Antibody variants against HypA

The target is hydrogenase maturation factor HypA from Desulfatibacillum aliphaticivorans: MHEMGIALQIAEIAKSAIPKTPADLKVKAVNLRVGKLTAIVPDSLRFCFEIVAKDTPLAEAELNIEEIPIVAVCKECYTETIITDADFSCEKCKSGKLDIISGRELTVSSIEVADPEEMKQAQKKSKKEK

The starting antibody Fv, its heavy (H:) and light (L:) chains each numbered sequentially, is: VH: EVQLVESGGGLVQPGRSLRLSCAASGFPISINDMNWVRQAPGKGLEWVSGISAYRGYTSYADSVQGRFTISRDNGKNSLYLQMNSLRAEDTALYFCAKDDPSGPEGGGLDVWGQGTMVTVSS VL: QSELTQPRSVSGSPGQSVTISCTGSSSNSAVLSDIHWYQQHPGKAPKLLISGNTDRPSGVPDRFSGSKSGNTASLTISGLQAEDEADYYCQSDHLLLDVKVFGTGTDVTVL

Predicted starting complex, target first:
């Protein structure tokens, strides 16, 4: 599965980014930028990530996904257009001569770590709410 | 007519700083992903840093992270590389290069300057 | 782990074909972009030769062709000519790390 392979790589990057000191830090969140041109389904990626994150410091981590729009600039008139459908043309002059300046992103932008005490408090809260 | 011209190279001592400039003509850098690539004498190409058209996100090779800063001035249509804490292994010809924004997958580095030489030596 | 491996050198006689491989890690296949190829003559800036695994920019002779299978991209120079003697680099983007990765480079010699 395409999303499973990506999830594995995200997990490896996130694990390698955990500071070694103090020991035993857990990851609270992994922040991603995902462009609309990738056609990645965020919920599918979250599901795959949950599977690969099990029994790791990432087990309780959320994936925070910023979806990046397809932004194009017309080569003829330099009008910026956000592409929302299959019609890749300039909204002003209708030219098909476009430069795509965003929408291809698939990037781990940062991780957020929590000390063990924060994770214990979150687990206690979740148990209480059941 | 599309051109990139680097400047600011020279001989510097280890631990010192240097700022490279890249003047672009024939296209606006504000809507193009821009890069620095270096080549040590007799060695291969090494990507150093990039800055995205979309929101100016920056990225760096591990070898320069924390020491080098990429920036741009859209008004001057110019790209910069601030190089701090220079080391002997930073000795290289430094190229400015533009991404080809064609197609959904991107198209590689389609415009290159001729480079500016940085020599870091006691 | 973000390395693209090429043979150090390849040689051929005029009129023959040579092929340069560019091999990435299988663990990175889902997150590496398409492969681009550059030609660099001594003392010159690199020139984009092949983009998107297979596409030739305008002005690149059709004796240059690119392909990709699995984790290996290939550049083939058919009908080798003296001016093809140069260094050749493959390049990809590591999407998740937002970095560019060049191959180790290949010196092509025309005998």

All structures and outcomes here are computed predictions, plausible but unverified by measurement.

Step 1 changes H:glutamate 105 to alanine in CDR-H3, where the glutamate only grazes target Arg104. Would skipping this change mean missing a better predicted binder? No, it fares about the same, and the starting design remains the incumbent. Alanine grazes Arg104 too, suggesting that the negative charge contributes little.

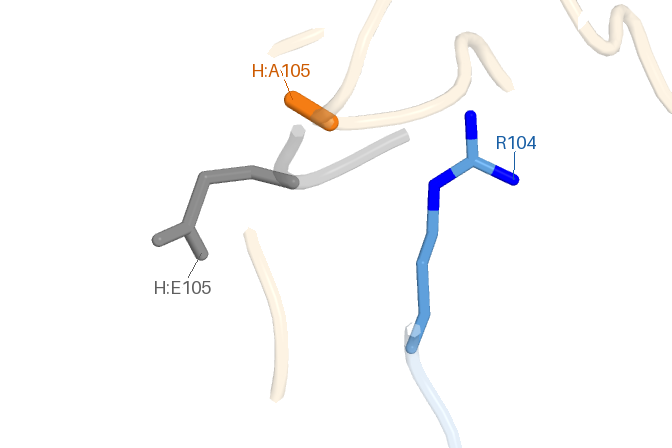
H:glutamate 105 to alanine, with the old side chain gray, the new one orange and target Arg104 blue. Dashes in these pictures mark polar contacts in a single prediction; the text goes by what most predictions agree on, which may be fewer bonds.

Step 2 changes L:leucine 96 to serine in CDR-L3. The leucine nestles among target Gln9, Ile10, Ile13, Leu106 and Val108, forming backbone hydrogen bonds with the last two. Does serine strengthen or weaken the modelled complex? It weakens it greatly and is discarded. Only the Ile13 contact survives. A small polar side chain probably cannot fill this hydrophobic site between helix and strand.

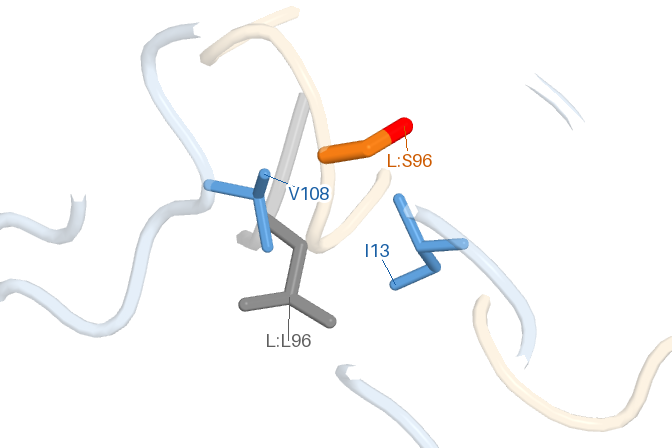
L:leucine 96 to serine near target Ile13 and Val108, with the old binder overlaid on the new pose.

Step 3 changes H:tyrosine 54 to aspartate in CDR-H2, where the ring rests against target Ile68 and Ser102. What would you anticipate for predicted binding? A large decline, so tyrosine stays. The aspartate cannot be placed reliably, which leaves the cause uncertain, though a short charged group seems a poor substitute for a ring against isoleucine.

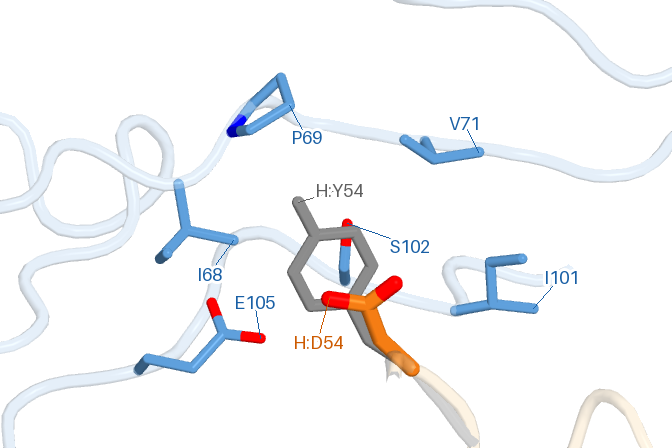
H:tyrosine 54 to aspartate near target Ile68 and Ser102.

Step 4 changes H:tyrosine 54 to arginine and H:arginine 55 to glycine. The tyrosine touches target Ile68 and Ser102, while H:Arg55 forms a salt bridge with target Glu66. Is this a stronger or weaker candidate? It is predicted to be much weaker, and is set aside. H:Arg54 touches target Val71 and Ser102 and pairs with Glu80, but H:Gly55 has no lasting partner. The new salt bridge apparently cannot offset the losses, although neither change can be blamed alone.

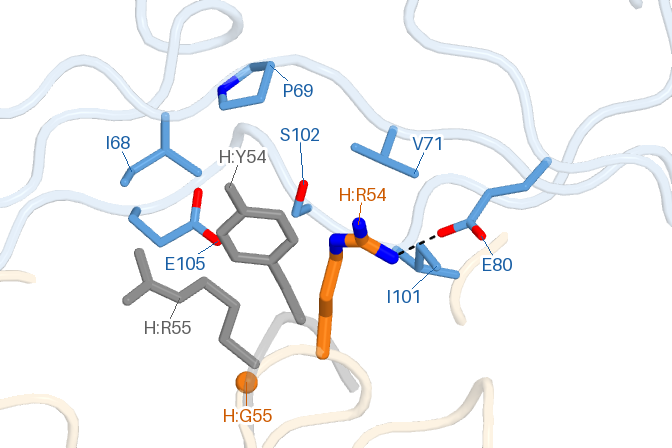
H:tyrosine 54 to arginine and H:arginine 55 to glycine near target Ile68, Val71, Glu80 and Ser102.

Step 5 changes H:tyrosine 54 to alanine and H:proline 104 to aspartate. The ring meets target Ile68 and Ser102, and the CDR-H3 proline's backbone hydrogen-bonds to target Arg104. True or false: this pair favors predicted binding over the incumbent? False, it disfavors it, and neither change is kept. H:Ala54 touches target Ile101 instead, and H:Asp104 makes no persistent contact. Losing either the ring or the proline's rigidity could be responsible.

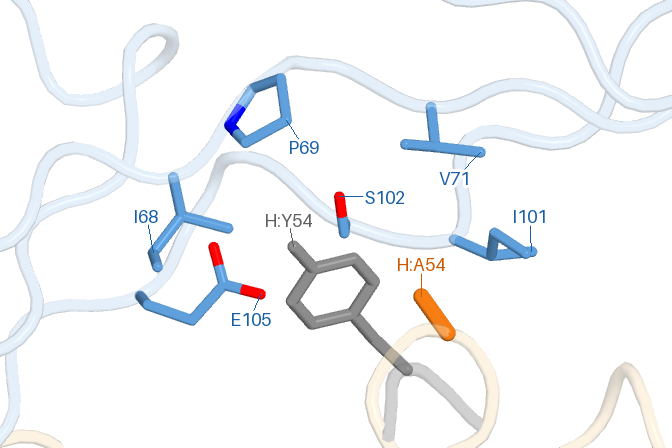
H:tyrosine 54 to alanine near target Ile68, Ile101 and Ser102.

Step 6 changes H:tyrosine 54 to glutamine and L:alanine 30 to methionine. The tyrosine lies against target Ile68 and Ser102, while the CDR-L1 alanine skims target His2, Gly5 and Ile6. Would dropping this pair mean missing a better binder? No, drop it, as predicted binding falls sharply. Neither new residue has a dependable position, so contacts cannot explain the result. Loss of the ring is again a suspect.

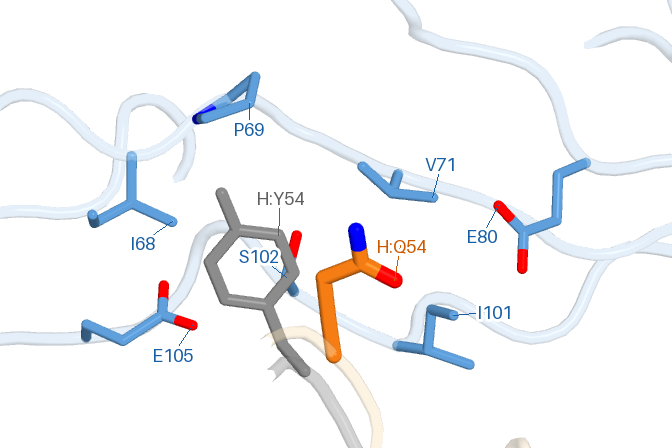
H:tyrosine 54 to glutamine near target Ile68, Val71 and Ser102.

Step 7 changes L:asparagine 28 to aspartate in CDR-L1, where the asparagine brushes target Gln9. Does this strengthen or weaken the modelled complex? It does neither, and the incumbent stands. The similarly shaped aspartate also brushes Gln9, probably too lightly for its charge to matter.

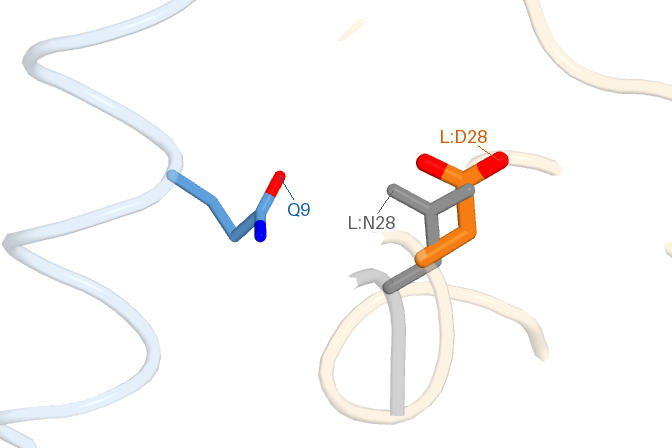
L:asparagine 28 to aspartate beside target Gln9.

Step 8 changes L:leucine 97 to aspartate and L:aspartate 98 to glutamine in CDR-L3. The old residues touch target Ile13 and Thr107, respectively. What would you expect for predicted binding? A decline, so both are discarded. Those contacts persist, and L:Gln98 adds a hydrogen bond to target Arg33. Target Gln9 also trades L:Val31 for L:Asn28 and L:Leu32. Putting a charge against hydrophobic Ile13 may be the cost, but that change is not tested alone.

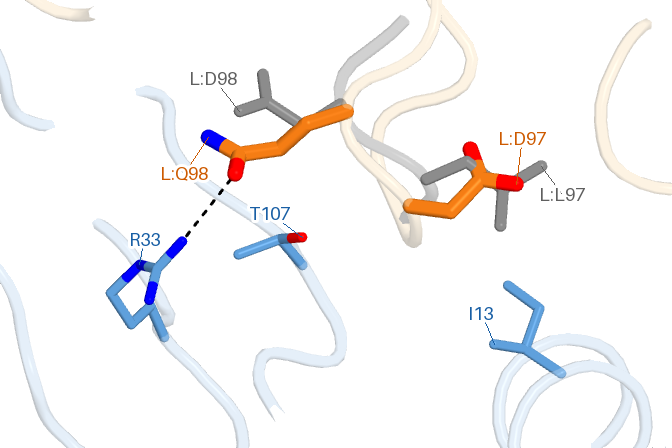
L:leucine 97 to aspartate and L:aspartate 98 to glutamine near target Ile13, Arg33 and Thr107.

Step 9 changes L:leucine 96 to tyrosine, where the leucine contacts target Gln9, Ile10, Ile13, Leu106 and Val108. Is this candidate stronger or weaker? Stronger, by prediction, and it becomes the incumbent. Tyrosine lies against the first four and keeps the backbone bond to Val108, though not the one to Leu106. Elsewhere, H:Ala53 gains contact with target Ile101, and L:Asp98 hydrogen-bonds to target Thr107. The larger ring plausibly fills the hydrophobic site more fully.

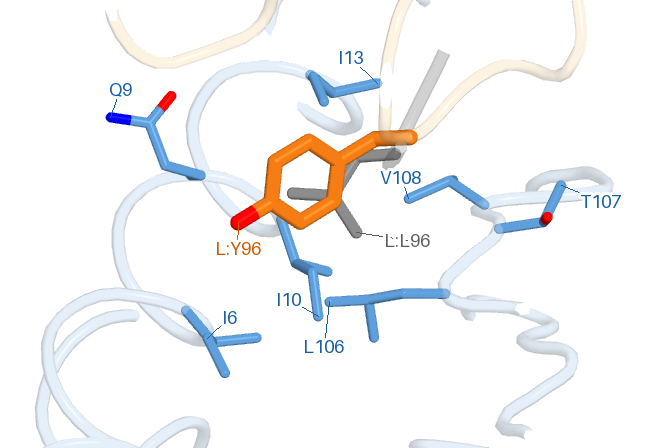
L:leucine 96 to tyrosine among target Gln9, Ile10, Ile13, Leu106 and Val108.

Step 10 changes H:tyrosine 54 to threonine and L:tyrosine 96 to phenylalanine. H:Tyr54 now touches target Ile68, Pro69, Val71 and Ser102, while L:Tyr96 meets target Gln9, Ile10, Ile13 and Leu106. True or false: the pair favors predicted binding? False, it strongly disfavors it, and both tyrosines stay. Neither replacement can be located with confidence. Earlier results point toward the loss of H:Tyr54, but a role for the L:Tyr96 hydroxyl cannot be excluded.

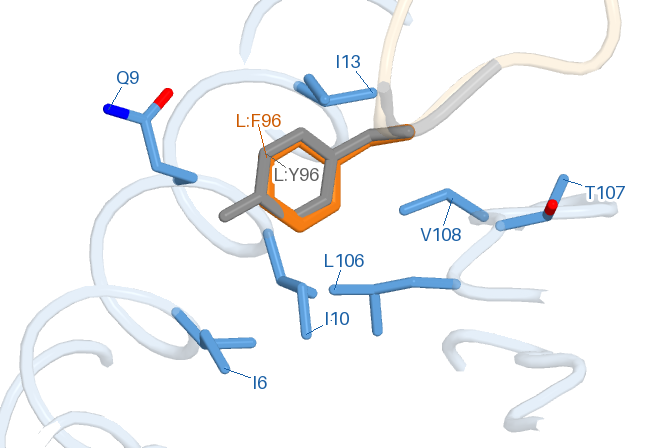
L:tyrosine 96 to phenylalanine among target Gln9, Ile10, Ile13 and Leu106.

Step 11 changes H:alanine 53 to isoleucine in CDR-H2, where the alanine touches target Ile101. Would leaving this out mean missing a better binder? No, leave it out, since predicted binding is far worse. Isoleucine still meets Ile101, but neighboring H:Tyr54 loses target Val71. The branched side chain may crowd the site and displace the ring.

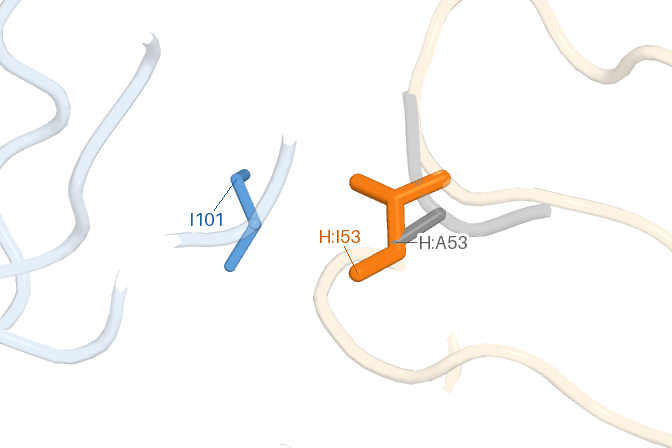
H:alanine 53 to isoleucine beside target Ile101.

Step 12 changes H:isoleucine 31 to glutamate in CDR-H1 and L:valine 31 to leucine in CDR-L1. The isoleucine leans on target Val73 and Tyr78, and the valine just reaches target Gln9. Does the pair strengthen or weaken the modelled complex? It weakens it greatly and is dropped. H:Glu31 retains only Val73, and L:Leu31 finds no stable contact. CDR-H3 gains contacts with target Leu37, Ile100 and Arg104, but the H:Ala53 contact and L:Asp98 hydrogen bond from step 9 disappear. A charge on a hydrophobic patch is a plausible cause, though the leucine may contribute.

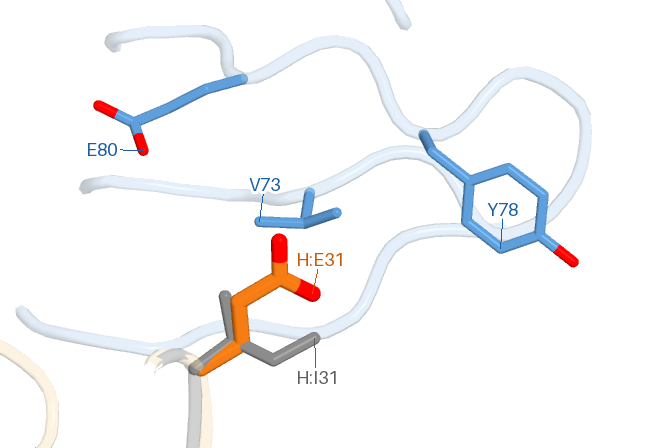
H:isoleucine 31 to glutamate near target Val73, Tyr78 and Glu80.

Step 13 changes H:proline 101 to serine in CDR-H3, where the proline sits against target Asp99. What outcome would you anticipate? Essentially no change in predicted binding, so the incumbent holds. Serine hydrogen-bonds to Asp99, its backbone bonds to target Ile100 and Arg104, and H:Gly103 also bonds to Arg104. These bonds may merely repay the cost of shedding water and ordering a more flexible loop.

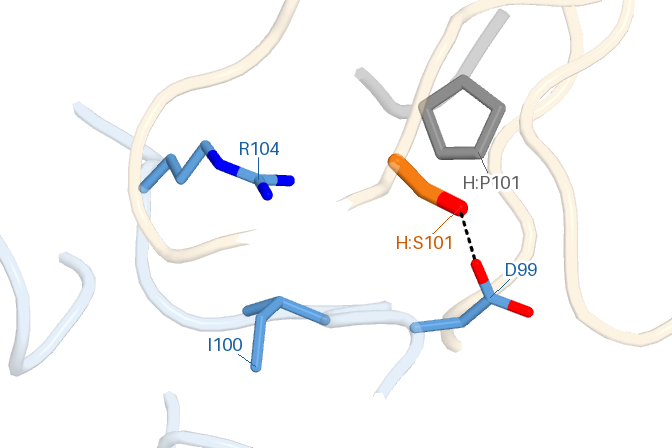
H:proline 101 to serine near target Asp99, Ile100 and Arg104.

Step 14 changes H:proline 101 to leucine and H:glycine 106 to valine, both in CDR-H3. The proline touches target Asp99, while the glycine has no consistent partner. Is this a stronger or weaker candidate? It is predicted to be stronger, and becomes the incumbent. H:Leu101 contacts target Asp99 and Ile101 and makes the same backbone bonds as serine. H:Val106 rests on target Arg104, to which H:Gly103 again bonds. The gain comes despite H:Asp100 nearing the like-charged target Asp99 and H:Tyr57 losing a hydrogen bond to target Glu66. Added nonpolar contact probably helps, but neither change earns the credit alone.

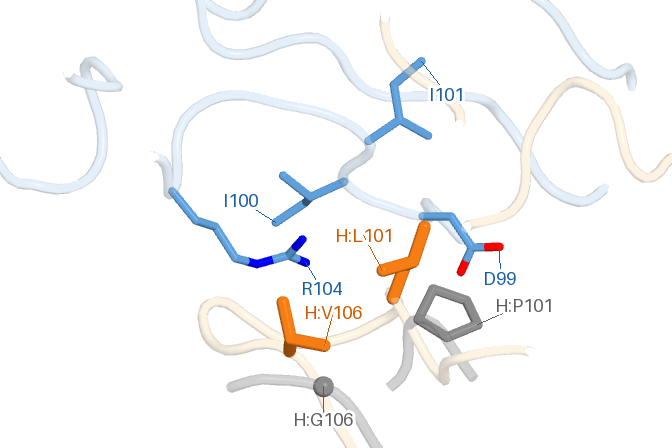
H:proline 101 to leucine and H:glycine 106 to valine near target Asp99, Ile100, Ile101 and Arg104.

Step 15 changes L:leucine 95 to isoleucine in CDR-L3, where the leucine lightly brushes target Leu106 and Thr107. True or false: this favors predicted binding? False, it is about the same, and leucine stays. Isoleucine settles against Leu106, but L:Asp98 loses its salt bridge with target Arg33 and its contacts with Thr107. The gain and losses may cancel.

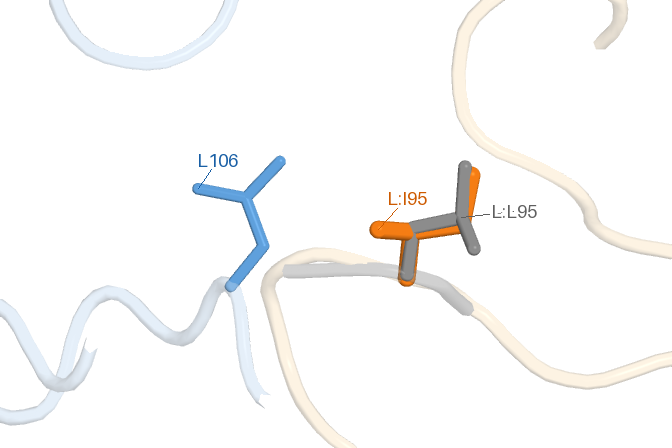
L:leucine 95 to isoleucine beside target Leu106.

The best design overall carries L:leucine 96 to tyrosine, H:proline 101 to leucine and H:glycine 106 to valine, and is predicted to bind far better than the start. Its sequence is: VH: EVQLVESGGGLVQPGRSLRLSCAASGFPISINDMNWVRQAPGKGLEWVSGISAYRGYTSYADSVQGRFTISRDNGKNSLYLQMNSLRAEDTALYFCAKDDLSGPEVGGLDVWGQGTMVTVSS VL: QSELTQPRSVSGSPGQSVTISCTGSSSNSAVLSDIHWYQQHPGKAPKLLISGNTDRPSGVPDRFSGSKSGNTASLTISGLQAEDEADYYCQSDHLYLDVKVFGTGTDVTVL

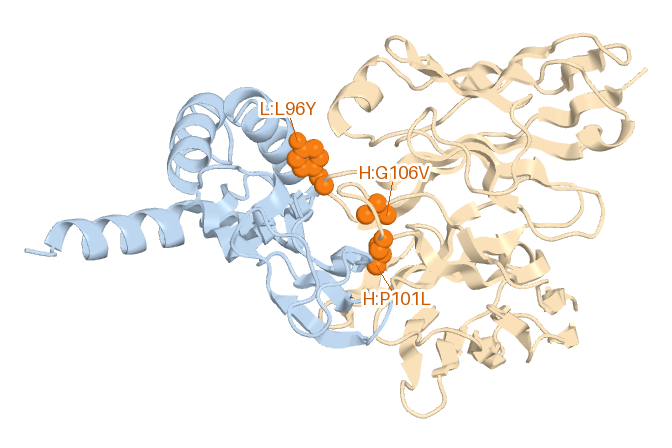
The final complex, with the target pale blue, the binder pale orange and side chains that differ from the start as orange spheres.

The predictions favor a large, mostly nonpolar side chain at L:96, with tyrosine the best tried, between the target helix bearing Ile10 and Ile13 and the strand bearing Leu106 and Val108. They also favor H:Tyr54 against target Ile68, Val71 and Ser102, with a small neighbor at H:53. Evidence from paired changes supports H:Leu101 and H:Val106 together near target Ile101 and Arg104, hydrophobic residues at H:31 and L:97, and retaining the H:Arg55 salt bridge to target Glu66.

They disfavor serine at L:96, bulk at H:53 and every tested variant lacking H:Tyr54, and probably acidic side chains against the target's hydrophobic patches. Extra hydrogen bonds or a new salt bridge do not by themselves ensure better predicted binding.